# Side-chain changes in a nanobody designed against a VapC toxin

The target is a VapC family toxin from a type II toxin-antitoxin system of Brevundimonas. The site comprises helices and adjoining loops that present hydrophobic side chains, exposed backbone and several acidic residues.

Target sequence: MRYLLDTNVAIWLIAKPERLSGLTLERLGDTSNDLVVSAVSVVEVAIKRSLGKLDINERFIEELQAQDCRFLSVNVRHAWQVSSLPWIHRDPFDRLIVAQAQIEGATLVTSDRTLIDYDVQVLLV

Starting nanobody sequence: QVQLVESGGALVQPGGSLRLSCAASGFSISLYAMRWYRQAPGKEREWVAGMTGFNGATSYEDSVKGRFTISRDDARNTVYLQMNSLKPEDTAVYYCNVFVRKLYWGQGTQVTVSS

All structures and binding outcomes described here are computed, not measured. Numbering is sequential along each chain. Each design alters the incumbent, the best binder so far, and is compared with it.

## 1. R101I and L103I

R101I with L103I leaves the nanobody a much weaker predicted binder. In the incumbent's CDR3, Arg101 forms a salt bridge with target Asp68 and hydrogen-bonds to target backbone, while Leu103 rests against target Leu25. The variant cannot be placed reliably, perhaps because isoleucine lacks arginine's charge and side-chain donors.

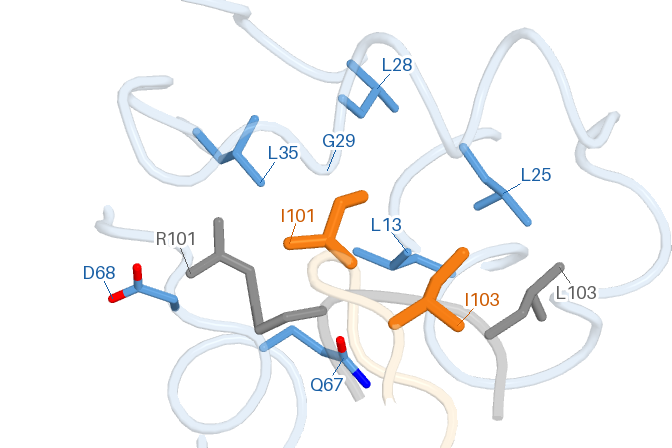
R101I and L103I near target Leu25, Gln67 and Asp68, with old side chains gray, new ones orange and target residues blue. Only one of the repeated predictions is pictured each time, with dashes for its possible hydrogen bonds; the text follows the consensus of the predictions, so the two can differ.

## 2. F99L and L103Y

F99L with L103Y renders the binder stickier in the prediction, and both changes are kept. Binder Leu99 retains the phenylalanine's packing against target Leu13 and Leu25, trading that against Gln67 for Pro17. Binder Tyr103 still meets target Leu25, and adds packing and a hydrogen bond to the Pro17 backbone. Better coverage of this hydrophobic patch may explain the gain.

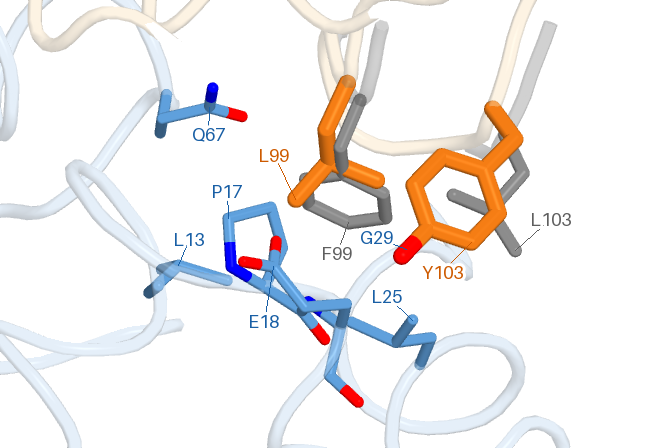
F99L and L103Y beside target Leu13, Pro17 and Leu25.

## 3. Y32N and R101E

Following Y32N and R101E, the modelled complex is far less stable, with no dependable geometry. Asparagine removes the CDR1 ring that lies against target Ala66 and Gln67. Glutamate would bring a negative charge toward target Asp68, plausibly replacing attraction with repulsion.

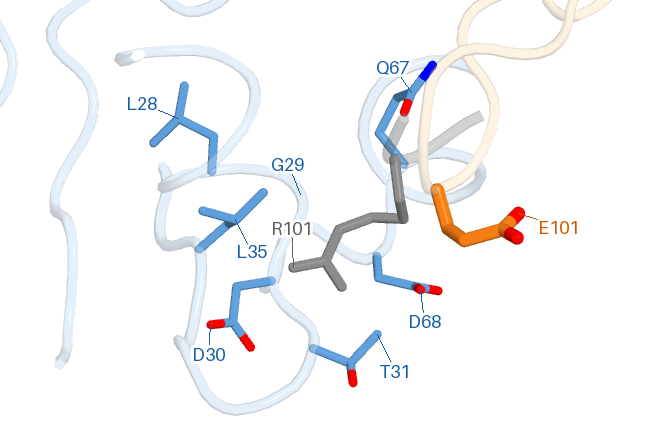
R101E laid onto the incumbent's pose, near target Asp30 and Asp68.

## 4. Y32R and Y103H

The predicted consequence of Y32R and Y103H is greatly weakened binding. The incumbent's tyrosines each combine packing with a hydrogen bond to target backbone, at Ala66 and Pro17 respectively. Flexible arginine and shorter histidine may fit less well, but the variant's placement is too uncertain to tell.

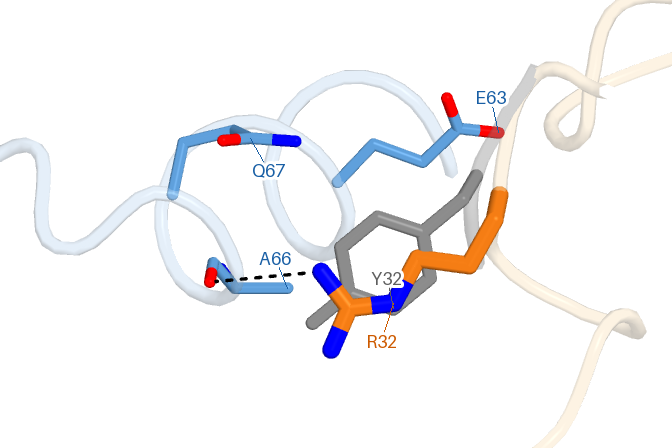
Y32R beside target Glu63, Ala66 and Gln67.

## 5. V100R and Y103S

V100R with Y103S yields a stronger predicted binder, which becomes the incumbent. Binder Arg100, like valine, only grazes target Gln67, and Ser103 gives up the tyrosine's contacts. Binder Arg101 gains a hydrogen bond to the target's Asn33 backbone, although Tyr32 loses its bond to Ala66 and both lose packing against Gln67. These contacts do not readily explain the improvement.

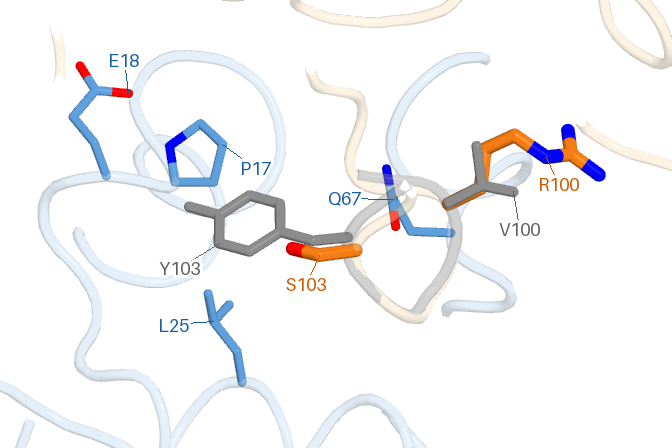
Y103S and V100R with target Pro17, Leu25 and Gln67.

## 6. T52A and R101N

T52A with R101N is expected to make the binder far less sticky, and no reliable arrangement emerges. Alanine trims the CDR2 side chain touching target Ala15. Neutral asparagine is probably too short to link target Asp68 with the backbone of Leu28, Asp30 and Asn33 as arginine does.

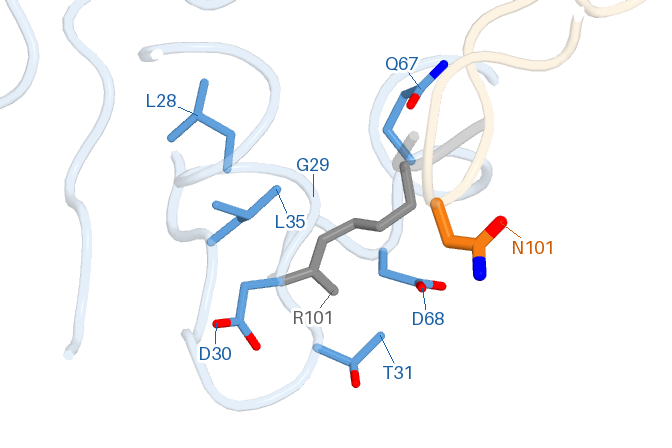
R101N laid onto the incumbent's pose, near target Leu28, Asp30 and Asp68.

## 7. L99F and R100N

After L99F and R100N, the computed complex is much less stable. Binder Phe99 keeps leucine's partners and adds packing against target Gln67, while Asn100 remains peripheral. Neighbouring Arg101, however, loses its hydrogen bonds to the target backbone at Leu28, Asp30 and Asn33, suggesting a costly shift in CDR3.

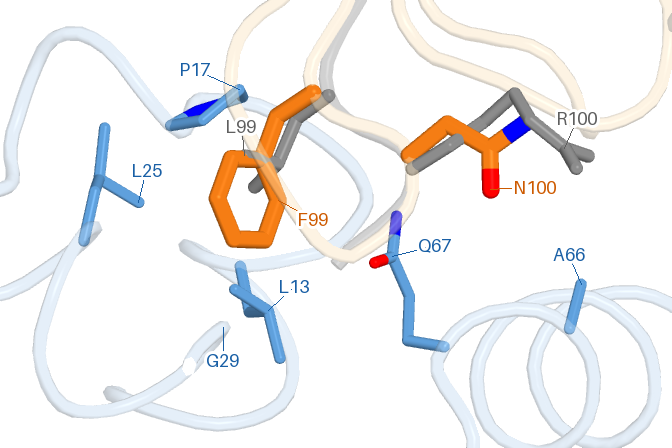
L99F and R100N with target Leu13, Pro17, Leu25 and Gln67.

## 8. R35D and G53S

The result of R35D and G53S is strengthened predicted binding, and both are carried forward. In CDR2, Ser53 hydrogen-bonds to target Arg59 and Glu63, which glycine scarcely reaches. In CDR1, Asp35 gives up packing against target Pro17 and replaces a salt bridge to Glu18 with a nearby like charge. The serine's bonds, and a restored bond from binder Tyr32 to target Ala66, may outweigh that apparent penalty.

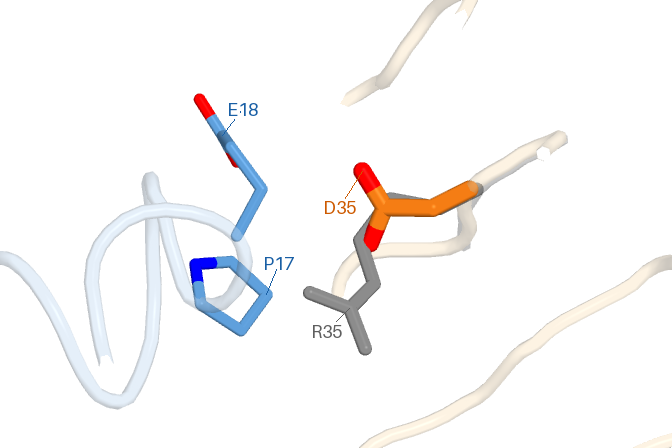
R35D beside target Pro17 and Glu18.

## 9. D35F and L99R

D35F with L99R leaves a weaker predicted binder. Binder Phe35 removes the like-charge pairing and touches target Pro17. Binder Arg99 loses that proline but hydrogen-bonds to the target's Leu25 backbone. Placing a charge against target Leu13 and Leu25 may cost more than these gains return, and binder Tyr32 also loses its hydrogen bond.

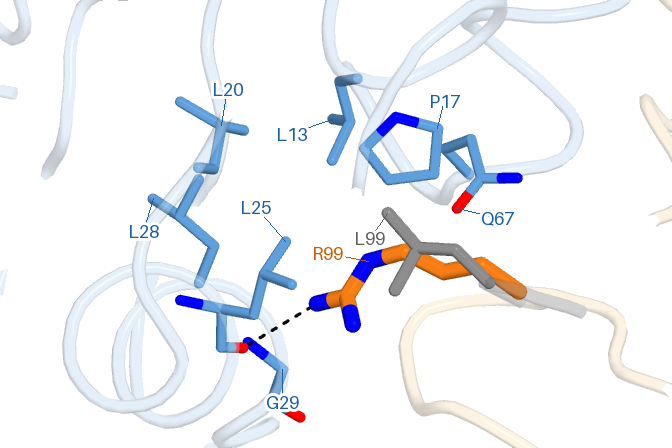
L99R among target Leu13, Pro17, Leu20 and Leu25.

## 10. R100A and R101K

R100A with R101K renders the modelled binder far less sticky, with no trustworthy placement. Binder Arg100 makes little contact, so suspicion falls on position 101, though neither change is tested alone. Lysine keeps the charge but lacks the branched guanidinium group that can engage several backbone carbonyls at once.

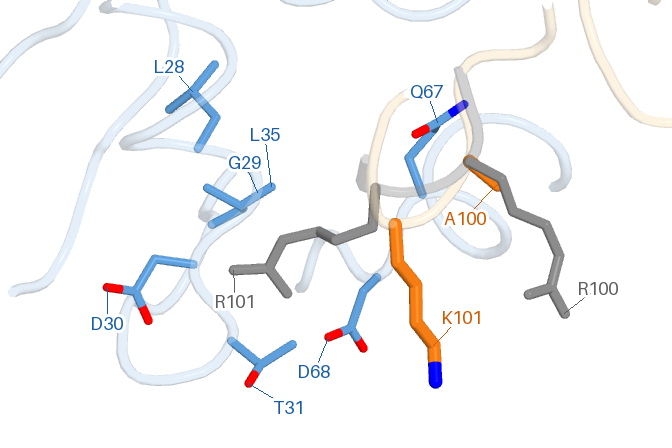
R101K and R100A laid onto the incumbent's pose, near target Asp30, Gln67 and Asp68.

## 11. T52F and N55H

Following T52F and N55H, the predicted complex is far less stable. Binder Phe52 keeps target Ala15 and reaches Lys16, but His55 loses the asparagine's hydrogen bond to the target's Asp55 backbone. Between them, binder Phe54 loses its backbone bonds to target Asn57 and Glu63, as though the larger rings displace CDR2.

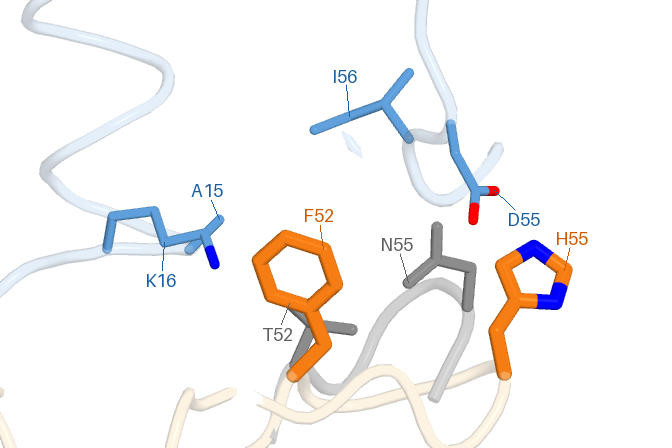
T52F and N55H with target Ala15, Lys16, Asp55 and Ile56.

## 12. L99F and R100V

The computed consequence of L99F and R100V is much weaker binding. Binder Phe99 exchanges packing against target Pro17 for Gly29 and Gln67, while Val100 only brushes Gln67. Binder Tyr32 and Arg101 lose hydrogen bonds to target Ala66 and Leu28, respectively. The resemblance to design 7 implicates phenylalanine, but both designs also remove Arg100.

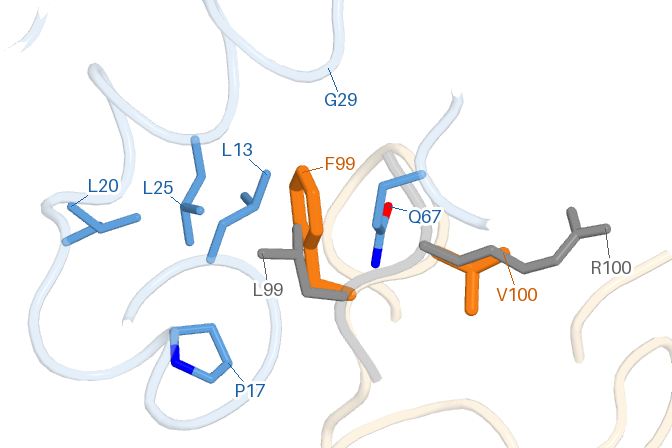
L99F and R100V with target Leu13, Leu25, Gly29 and Gln67.

## 13. D35N and L99G

D35N with L99G makes a much weaker predicted binder whose position on the target is unresolved. Asparagine neutralizes the charge near target Glu18. Glycine deletes the side chain covering target Leu13, Pro17 and Leu25 and may loosen CDR3, making it the likelier cause.

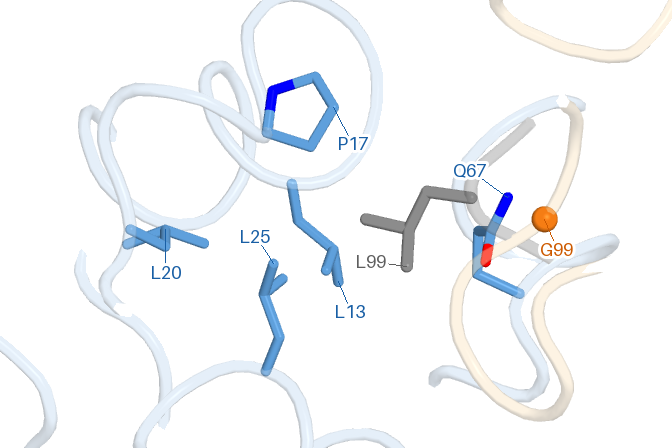
L99G beside target Leu13, Pro17 and Leu25.

## 14. L31V and S53H

L31V with S53H is predicted to render the binder far less sticky. In CDR1, the shorter Val31 keeps target Ala66 but loses Glu62. Binder His53 lies against target Arg59 and Glu63 yet hydrogen-bonds only to the arginine, which loses its bond to the binder's Ser30 backbone. A small hydroxyl may suit this charged pair better than a ring.

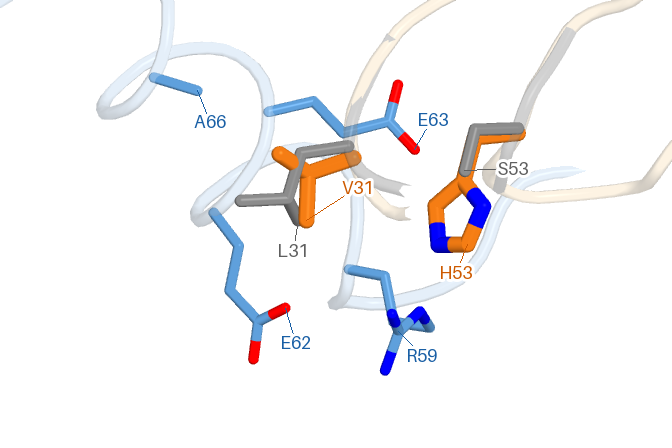
L31V and S53H with target Arg59, Glu62, Glu63 and Ala66.

## 15. F54G and R101Y

After F54G and R101Y, the modelled complex is much less stable and poorly defined. Glycine removes the ring seated against target Ile14, Ala15, Ile56 and Glu63, while tyrosine cannot form the salt bridge to target Asp68. CDR2 and CDR3 may thus each lose an anchor.

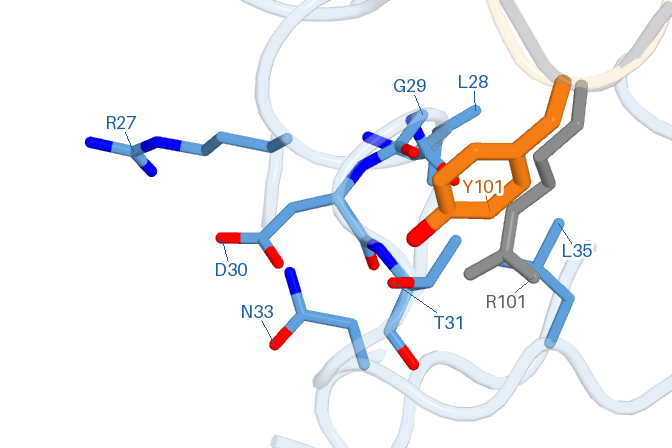
R101Y laid onto the incumbent's pose, near target Leu28, Asp30 and Asn33.

## 16. A33L and D35N

The expected effect of A33L and D35N is greatly weakened binding. Binder Leu33 extends alanine's contact with target Pro17 to Ile14 and Ala15, and Asn35 removes the like charge while just skimming Pro17. Binder Lys102 loses contact with target Gly29. Crowding is possible, but the contacts do not explain so large a decline.

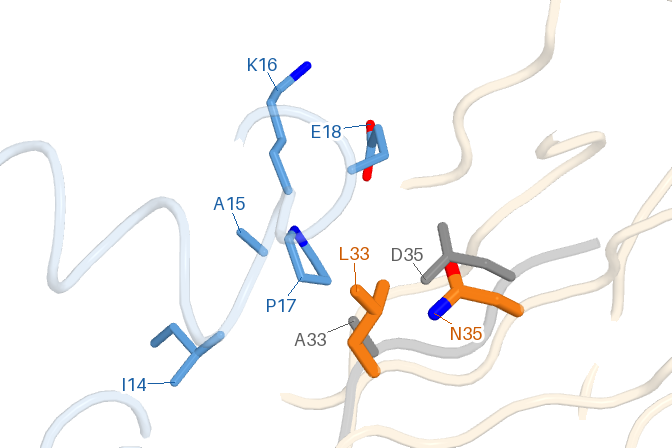
A33L and D35N with target Ile14, Ala15, Pro17 and Glu18.

## 17. D35V and N55K

D35V with N55K leaves a far weaker predicted binder without a credible binding mode. Valine removes the acid near target Glu18. Lysine might seem suited to target Asp55, but the incumbent's asparagine bonds to that residue's backbone, a geometry the longer side chain may not reproduce.

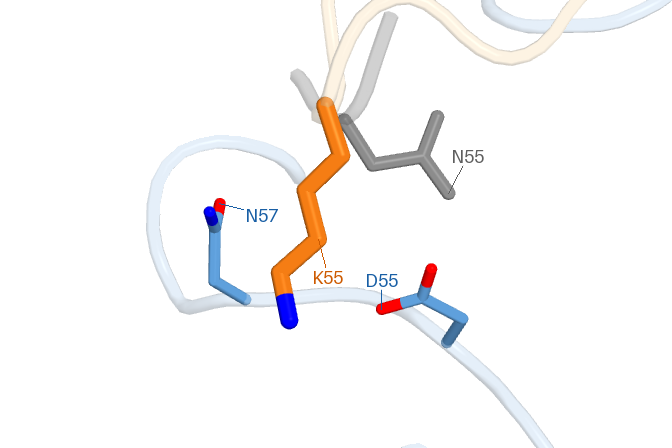
N55K laid onto the incumbent's pose, near target Asp55 and Asn57.

## 18. T52N and R101D

T52N with R101D renders the binder far less sticky in the prediction, and its orientation is uncertain. Asparagine puts a more polar group beside target Ala15. Aspartate lacks arginine's reach and side-chain donors, and would probably repel target Asp68.

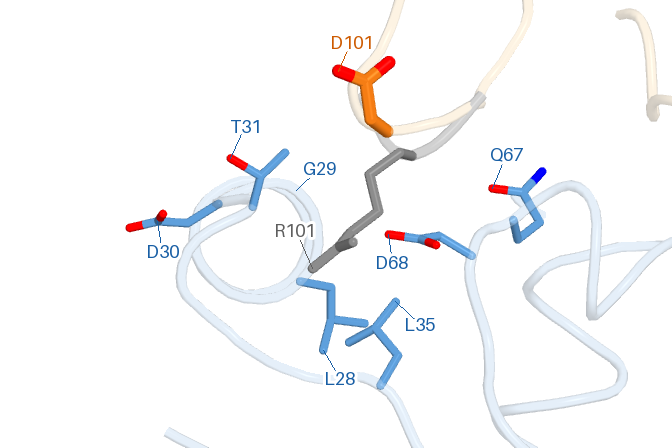
R101D laid onto the incumbent's pose, near target Leu28, Asp30 and Asp68.

## The final design and the target's preferences

Design 8 is the best overall. It carries R35D, G53S, F99L, V100R and L103S, is predicted to bind far better than the start, and has a confidently modelled interface.

Final sequence: QVQLVESGGALVQPGGSLRLSCAASGFSISLYAMDWYRQAPGKEREWVAGMTSFNGATSYEDSVKGRFTISRDDARNTVYLQMNSLKPEDTAVYYCNVLRRKSYWGQGTQVTVSS

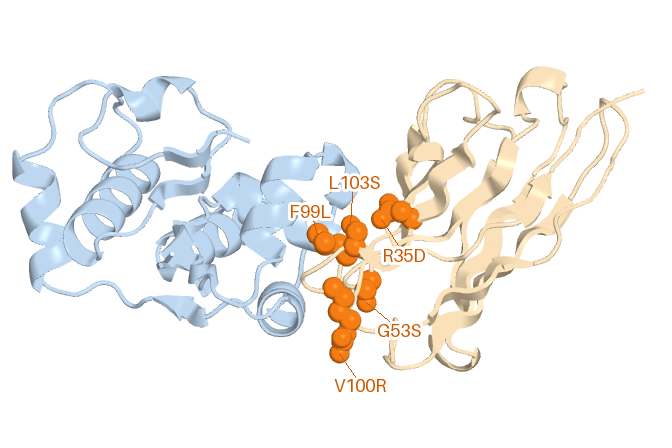
The final complex, with the target pale blue, the binder pale orange and side chains that differ from the start as orange spheres.

Because every design pairs two changes, preferences at single positions are inferences. In CDR3, the predictions favor arginine at 101, joining target Asp68 to nearby backbone, and a medium-sized aliphatic side chain at 99 against target Leu13, Pro17 and Leu25. Binder position 103 need not be large.

In CDR2, they favor compact Thr52, a small hydroxyl at 53 for target Arg59 and Glu63, aromatic Phe54 for hydrophobic packing, and Asn55 for a bond to target backbone. In CDR1, they favor Leu31 and Tyr32 against target Ala66, with a small residue at 33. Binder Asp35 and Arg100 persist without clear support from their contacts.

The predictions argue against replacing binder Arg101, even with lysine, against putting charge, an aromatic ring or glycine at 99, and against adding bulk to CDR2. Extra packing tends to fare poorly when it comes with the loss of hydrogen bonds made by binder Phe54 or Arg101.